Biochemist: The target is an antitoxin Xre-like helix-turn-helix domain-containing protein from an unclassified Microbulbifer.

Its sequence is: MAIPAHAPQVSEDQVLLEAVLNTADHLGFKKKELSEIIHLDERTLRRRSGLAPQSAEGQLALLLVRAYRSAFVLMGGEEGARTWFATANRAL

The starting minibinder is: SIADFFAAPDGGLAKFFEKLSKETQLEILERMKRDLEELERQSGNKDLLSKQAEAARIAIKKLKSQ

Predicted starting complex, target first:
């Protein structure tokens, strides 16, 4: 098992929480909307230090993060991915 | 890590995308579709993500037709 050599050790729980919060920010989801998608209320989201990948909420977060990552790769960056998620509803 | 990818998108990843074949693009798009469909199903939130899943389905169909 290889661990990245240059960063402080952080748990996968902390990594997933940071990733889903960053993803929601990049997509323009408000905290309330993110809460509805991953089934964690806003207060819990603010106070958590991590999000276990094996939890029901963690699985929902993983799916959202992975979907955004796929869009990022396909659309060539953050702006393209954001546009994909925004435009899929309607022409914006 | 996942956080590193989204926090500081690497220019190397963008270069990798430029070299992706149609087959690889389809594979990534199919995976995104599956993840969005499963997220919609498990979340029960149809209003926020259903259109993105549908857009992925349409994009796959269009790419296959090229």
């Amino acid at each position: 098992m290889a661990i990245p050599a240059h960063a402080p050790q952080v748990s996968e729980d902390q990594v997933l929480l940071e990733a889903v919060l960053n993803t929601a920010d990049h997509l323009g989801f408000k905290k309330k909307e993110l809460s509805e998608i991953i089934h964690l209320d806003e207060r819990t989201l603010r106070r958590r230090s991590g999000l276990a990948p094996q939890s029901a909420e963690g699985q929902l977060a993983l799916l959202l993060v992975r979907a955004y990552r796929s869009a990022f790769v396909l659309m060539g960056g953050e702006e393209g991915a954001r546009t994909w998620f925004a435009t899929a509803n309607r022409a914006l | 890590s996942i956080a590193d990818f989204f926090a500081a998108p690497d220019g190397g990843l963008a270069k990798f995308f430029e070299k992706l074949s149609k087959e690889t693009q389809l594979e990534i798009l199919e995976r995104m579709k599956r993840d969005l469909e499963e997220l919609e199903r498990q979340s029960g939130n149809k209003d926020l993500l259903s259109k993105q899943a549908e857009a992925a389905r349409i994009a796959i169909k269009k790419l296959k037709s090229q």

Structural biologist: Every structure and binding change here is a computer prediction, not a measurement.

Biochemist: Suppose the binder takes the edit D35T. What happens to binding?

Structural biologist: Predicted binding decreases. Asp35, in the binder's third helix, lies against target Leu63 and forms a salt bridge with target Arg66. Threonine touches both and adds target Ala67, but cannot pair charges, which probably explains the loss. The starting design remains the incumbent, meaning the best so far.

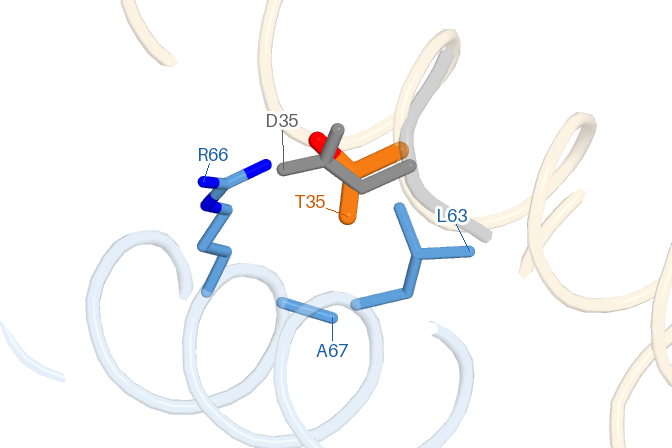
D35T beside target Leu63, Arg66 and Ala67, with the old side chain gray, the new one orange and target residues blue. In every panel, a dashed line is a polar contact in that particular model; the text follows the consensus of the predictions, so the two can differ.

Biochemist: Will the target be bound less tightly after F5M and M32Y?

Structural biologist: No, more tightly in the prediction, so both edits carry forward. In helix 3, Tyr32 keeps methionine's contacts with target Ala67, Ser70 and Leu74 and hydrogen-bonds to target Trp84. In helix 1, Phe5 rested on target Arg69, whereas Met5 only grazes Trp84. The binder also shifts, and neither edit can be credited alone.

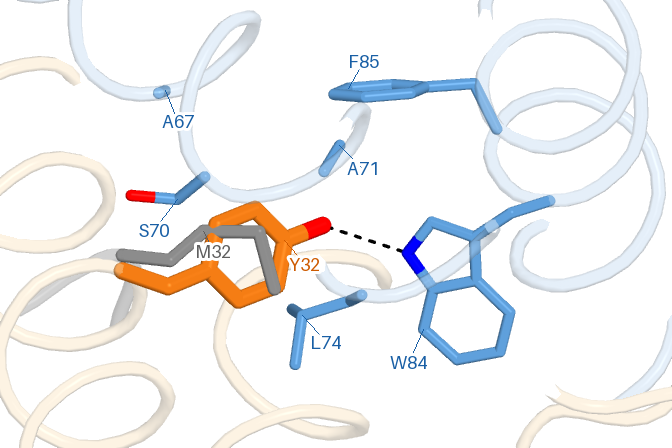
M32Y among target Ala67, Ser70, Leu74 and Trp84.

Biochemist: In the model, do D35N and E38S tighten or loosen the complex?

Structural biologist: They loosen it greatly. Both helix 3 acids touched target Leu63, with Asp35 pairing with target Arg66. The mutant cannot be placed reliably, so its contacts are unknown, but removing two negative charges near that arginine is a plausible cause.

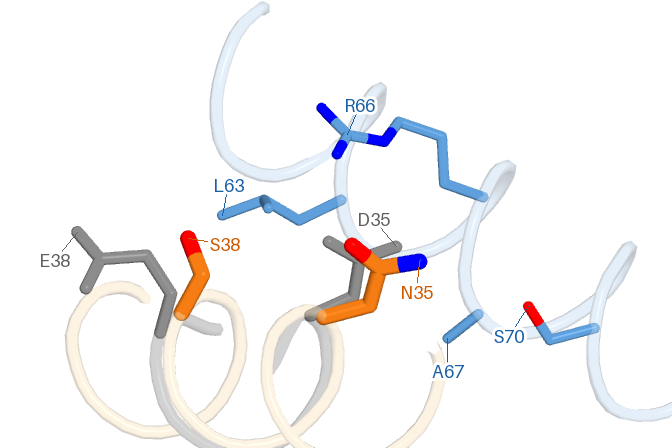
D35N and E38S laid onto the incumbent's pose, near target Leu63 and Arg66.

Biochemist: Does A8S help or hurt?

Structural biologist: Neither, by prediction, so the incumbent stays. Ala8 sits in a binder loop and touches target Thr83, while the more polar serine finds no lasting partner. That small contact seems to matter little.

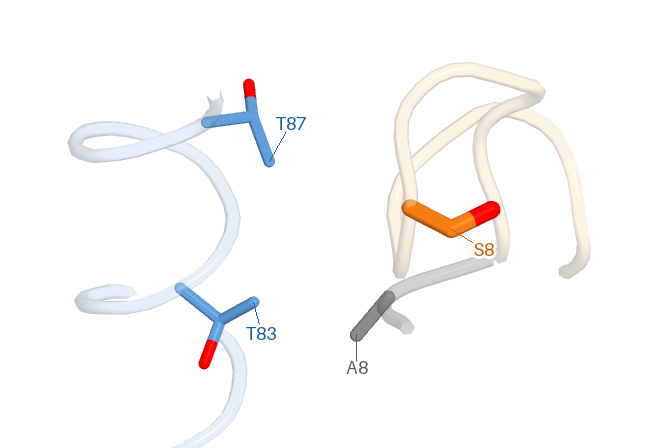
A8S near target Thr83 and Thr87.

Biochemist: Is the mutant with L29F and E38R worse at binding than the incumbent?

Structural biologist: Yes, it is predicted to be worse. In helix 3, Phe29 keeps leucine's contact with target Leu74 and adds target Met75. Arg38 still touches target Leu63, but puts a positive charge close to target Arg66. Repulsion may outweigh the extra packing, though the two edits aren't separated.

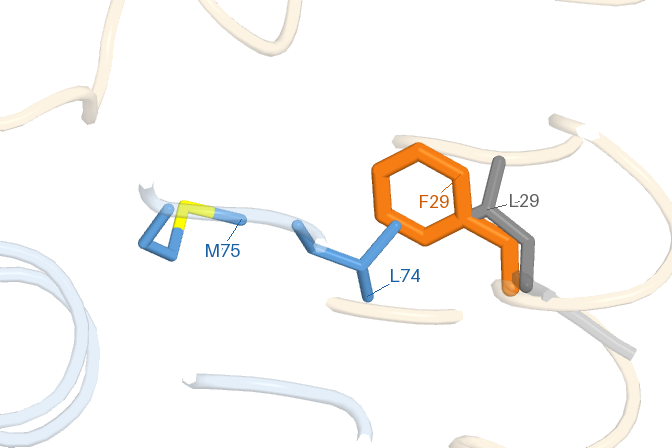
L29F beside target Leu74 and Met75.

Biochemist: What happens to binding with F6L and D35E?

Structural biologist: Modelled binding falls sharply, and the binder changes position. Phe6 in helix 1 lay against target Met75 and Trp84; Leu6 meets target Ala19 instead. Glu35 hydrogen-bonds to target Ser70 but lacks the salt bridge to target Arg66. Keeping the charge evidently doesn't guarantee the pairing when the side chain is a carbon longer.

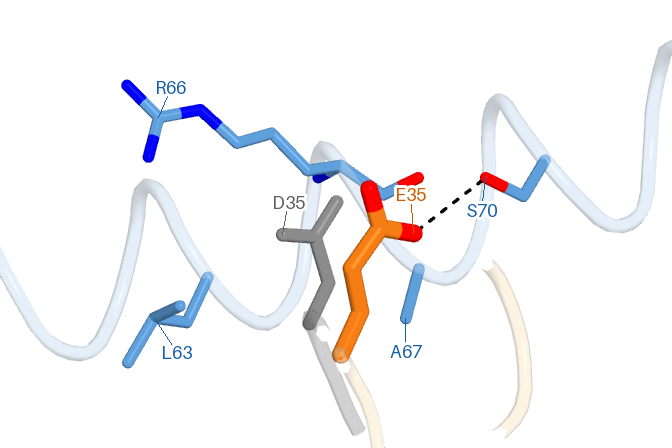
D35E among target Leu63, Arg66, Ala67 and Ser70.

Biochemist: Will the target be held less tightly after Y32L and K51V?

Structural biologist: Yes, less tightly, as computed. Leu32 touches target Trp84 without tyrosine's hydrogen bond and no longer reaches target Leu74. In helix 4, Val51 keeps lysine's contacts with target Ala88 and Leu92 and adds Asn89. I suspect the lost aromatic ring, but either edit could contribute.

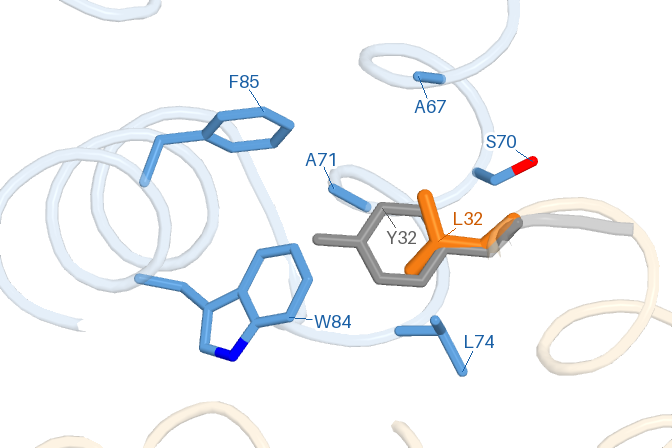
Y32L near target Ala67, Ser70, Leu74 and Trp84.

Biochemist: Do Y32W and L48Q tighten or loosen the modelled complex?

Structural biologist: They loosen it severely, leaving no trustworthy arrangement to inspect. Tryptophan may be too bulky for tyrosine's place between target Ala67, Leu74 and Trp84. In helix 4, glutamine puts a polar amide where Leu48 lay against target Glu33 and Ile37, which could also cost hydrophobic contact.

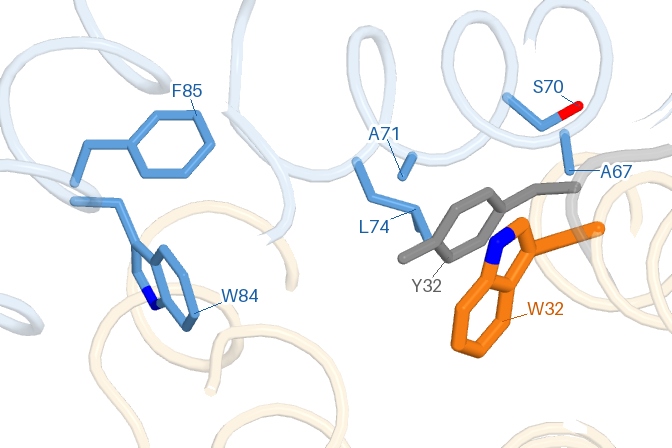
Y32W with target Ala67, Ser70, Leu74 and Trp84.

Biochemist: Does A14R help or hurt?

Structural biologist: It hurts predicted binding badly. Ala14, in helix 2, sits against target Met75, whereas arginine meets target Gly76. The binder moves, and its Phe6 leaves target Trp84 for Tyr68. A long, charged side chain probably cannot fit here without displacing the binder.

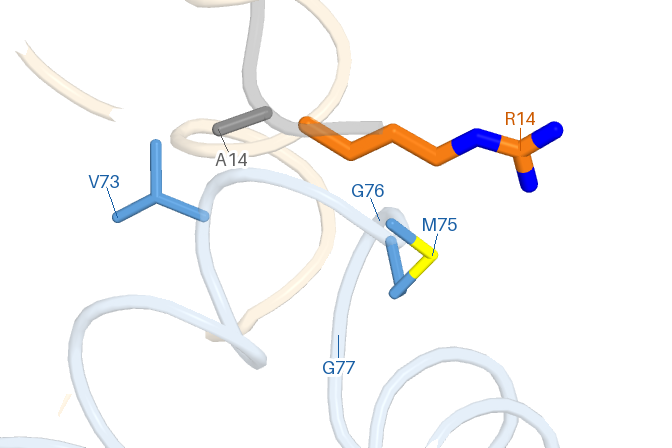
A14R near target Met75 and Gly76, with the old binder laid onto the new pose.

Biochemist: Is the mutant with L49F and Q52K a worse binder than the incumbent?

Structural biologist: No, it is predicted to be better and becomes the incumbent. Both edits are in helix 4. Leu49 had no consistent partner in the previous incumbent, while the larger Phe49 reaches hydrophobic target Ile37 and Leu64. Lys52 gives up glutamine's hydrogen bond to the target's Phe85 backbone but lies against both Trp84 and Phe85. Although helix 3 sheds some contacts, better packing from either edit could explain the gain.

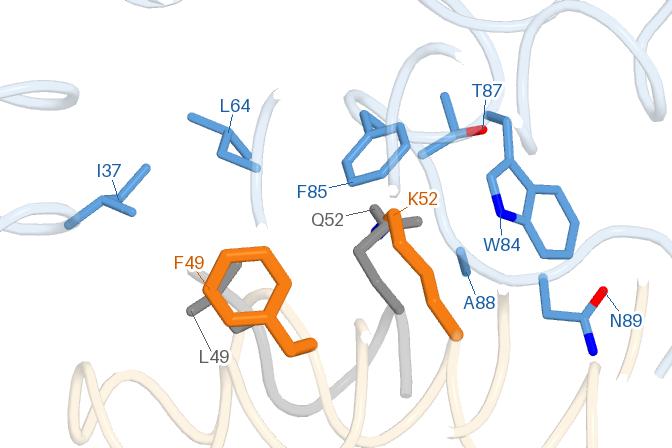
L49F and Q52K with target Ile37, Leu64, Trp84 and Phe85.

Biochemist: Suppose K51D and K52R come next. What happens to binding?

Structural biologist: It decreases in the model. Lys51 had no stable contact, and Asp51 only brushes target Asn89. Arg52 keeps lysine's aromatic neighbours and hydrogen-bonds to the target backbone at Trp84, Phe85 and Thr87. These contacts look favorable and don't explain the decline.

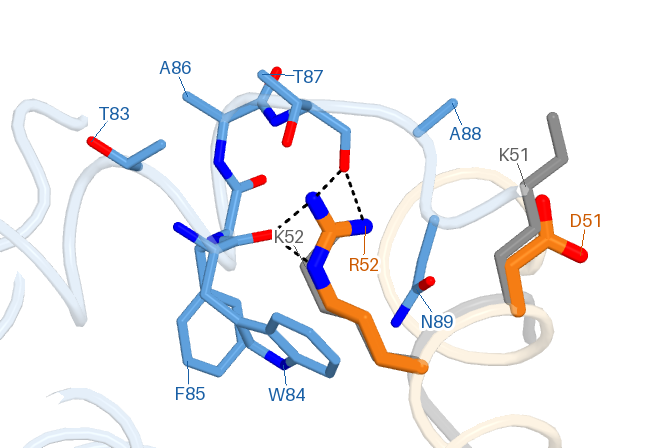
K51D and K52R near target Trp84, Phe85, Thr87 and Asn89.

Biochemist: Will the target be bound less tightly after Y32F?

Structural biologist: No, the prediction is tighter binding, and the edit is kept. Removing the hydroxyl sacrifices the hydrogen bond to target Trp84. The ring still touches target Ser70, Ala71 and Leu74, and now also nestles against Ala67 and Trp84. This single edit suggests that the largely nonpolar pocket values close packing above that bond.

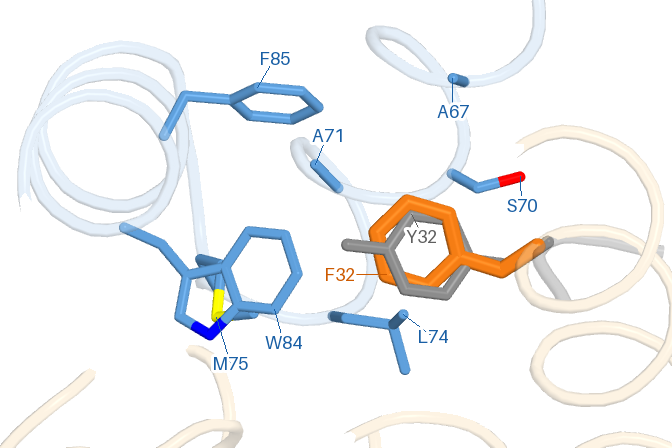
Y32F among target Ala67, Ser70, Ala71, Leu74 and Trp84.

Biochemist: In the model, do F32Y and L39F tighten or loosen the complex?

Structural biologist: They loosen it considerably. Tyr32 regains its hydrogen bond but loses packing against target Ala67, Ala71 and Trp84. Further along helix 3, Leu39 touched target Leu63 and Leu64; Phe39 trades Leu64 for target Ile37 and Leu60, while binder Ser43 and Phe49 lose Ile37. Tyrosine already compares poorly with phenylalanine at 32, and crowding at 39 may add to the cost.

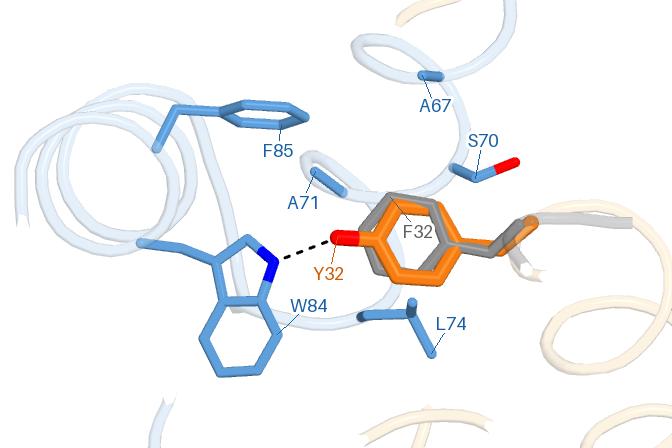
F32Y beside target Ala67, Ala71, Leu74 and Trp84.

Biochemist: Do D35E and D47Q help or hurt?

Structural biologist: They hurt computed binding. Glu35 again exchanges the salt bridge with target Arg66 for a hydrogen bond to target Ser70, and loses target Leu63. Position 47, in helix 4, has no persistent target contact either way, so the longer acid is the likelier cause.

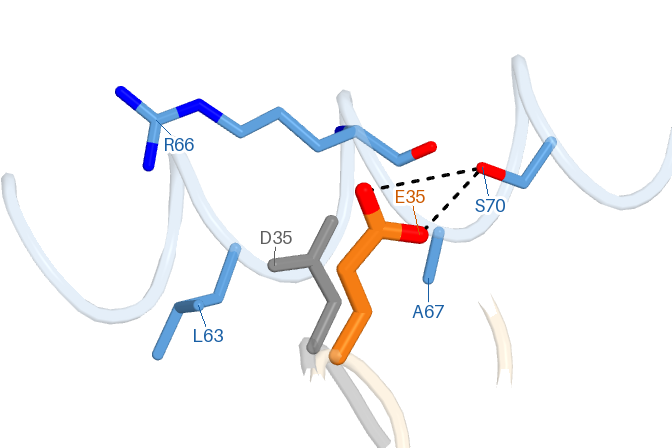
D35E with target Leu63, Arg66, Ala67 and Ser70.

Biochemist: Is the Q42L mutant worse at binding than the incumbent?

Structural biologist: No, their predicted binding is comparable, and Gln42 stays. Both side chains reach from helix 3 to target Leu60. Leucine finds no further partner, so greater hydrophobicity seems to offer little here.

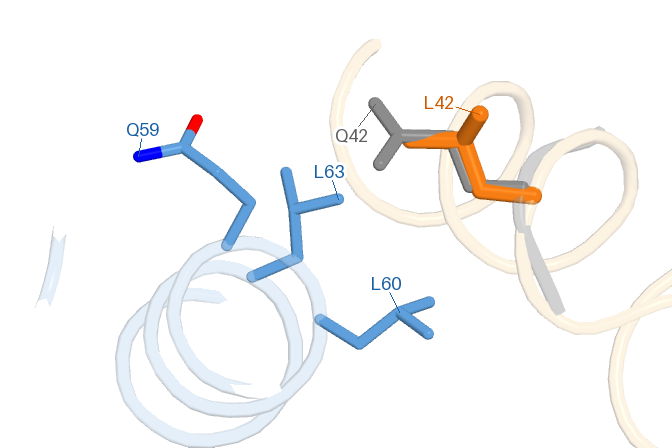
Q42L near target Gln59, Leu60 and Leu63.

Biochemist: What happens to binding if E38Q and F49A go in?

Structural biologist: It is predicted to drop steeply. Gln38 keeps glutamate's contact with target Leu63 but has no charge. Ala49 loses phenylalanine's hold on target Ile37, and binder Ser43 stops resting there too. Uncovering that hydrophobic residue is a reasonable explanation, though the charge change may share the blame.

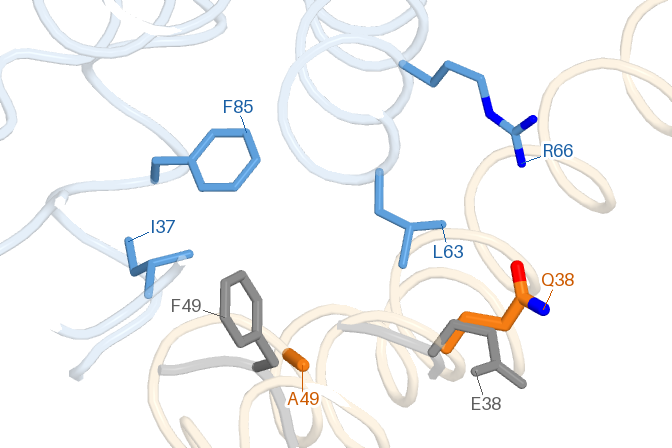
E38Q and F49A with target Ile37, Leu63, Arg66 and Phe85.

Biochemist: Will the target be held less tightly after K52I?

Structural biologist: Yes, far less tightly in the model. In the current incumbent, Lys52 lies along target Trp84 and Phe85 and hydrogen-bonds to the latter's backbone. Isoleucine touches target Phe85 and Ala88 but loses both Trp84 and the bond. A shorter, branched side chain probably lacks the reach and polar tip that suit this spot.

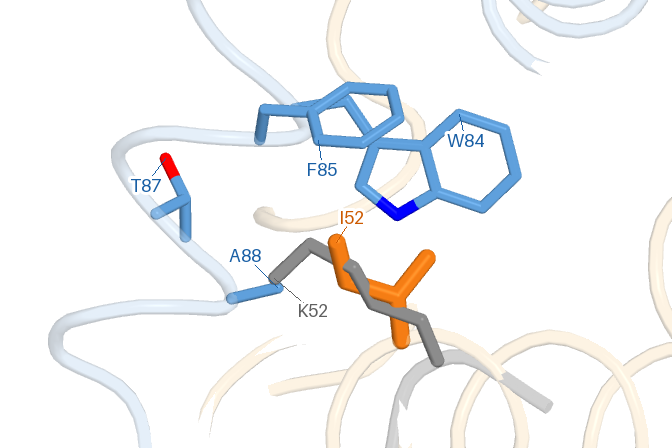
K52I beside target Trp84, Phe85 and Ala88.

Biochemist: Do D35S and L36Y tighten or loosen the computed complex?

Structural biologist: They loosen it drastically, and no dependable placement emerges. Serine cannot reproduce Asp35's salt bridge to target Arg66. Next door in helix 3, tyrosine adds bulk and a hydroxyl where Leu36 met target Phe85. Either could be disruptive.

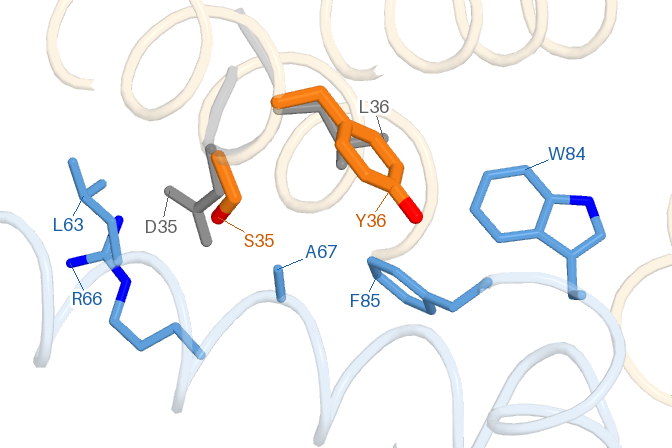
D35S and L36Y laid onto the incumbent's pose, near target Arg66 and Phe85.

Biochemist: Do L13V and L39K help or hurt?

Structural biologist: They hurt predicted binding greatly, leaving the binder's position uncertain. Leu13 in helix 2 touched target Leu74, which the shorter valine might miss. Lysine brings a charge to Leu39's place against target Leu63 and Leu64, where burial would probably be costly.

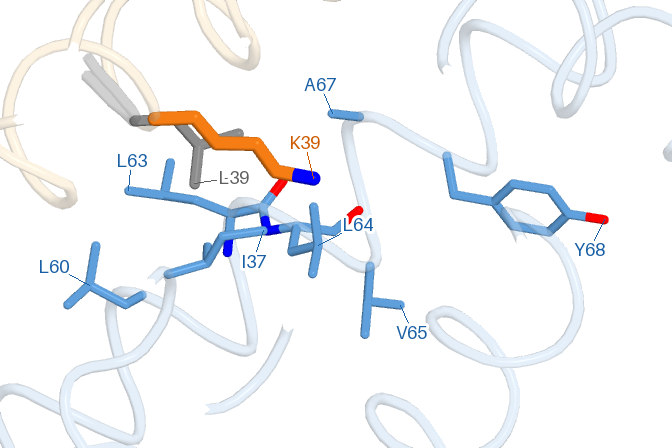
L39K laid onto the incumbent's pose, near target Ile37, Leu60, Leu63 and Leu64.

Biochemist: Which design is best overall?

Structural biologist: The one carrying F5M, M32F, L49F and Q52K. Its predicted binding is far better than the starting design's, and its interface is modelled with confidence.

Its sequence is: SIADMFAAPDGGLAKFFEKLSKETQLEILERFKRDLEELERQSGNKDLFSKKAEAARIAIKKLKSQ

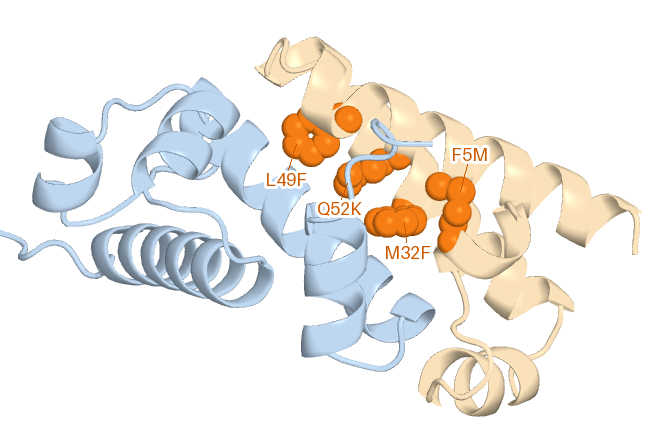
The whole final complex, with the target pale blue, the binder pale orange and side chains that differ from the start as orange spheres.

Biochemist: So what does this target want from a binder?

Structural biologist: The predictions favor a hydrophobic face with a few well-placed polar groups. Helix 3 supplies the core. At binder position 32, phenylalanine suits the pocket formed by target Ala67, Ser70, Ala71, Leu74 and Trp84, and beats tyrosine directly. At 35, aspartate pairs with target Arg66; every mutant replacing it fares worse, even with glutamate. At 39, leucine suits target Leu63 and Leu64.

In helix 4, the predictions favor a large hydrophobic residue at 49 against target Ile37, and lysine at 52 along target Trp84 and Phe85. Around that core, binder Phe6 covers target Met75 and Trp84, binder Leu48 helps cover target Ile37, and binder Leu13, Phe17, Ile28 and Leu29 surround target Leu74. Binder positions 8 and 42 tolerate the edits tried.

Single edits argue against arginine at binder position 14, threonine at 35 and isoleucine at 52. Paired edits argue, less certainly, against leucine or tryptophan at 32, losing the acid at 38, extra bulk or charge at 39, and shrinking 49. Extra hydrogen bonds alone are no assurance of better predicted binding.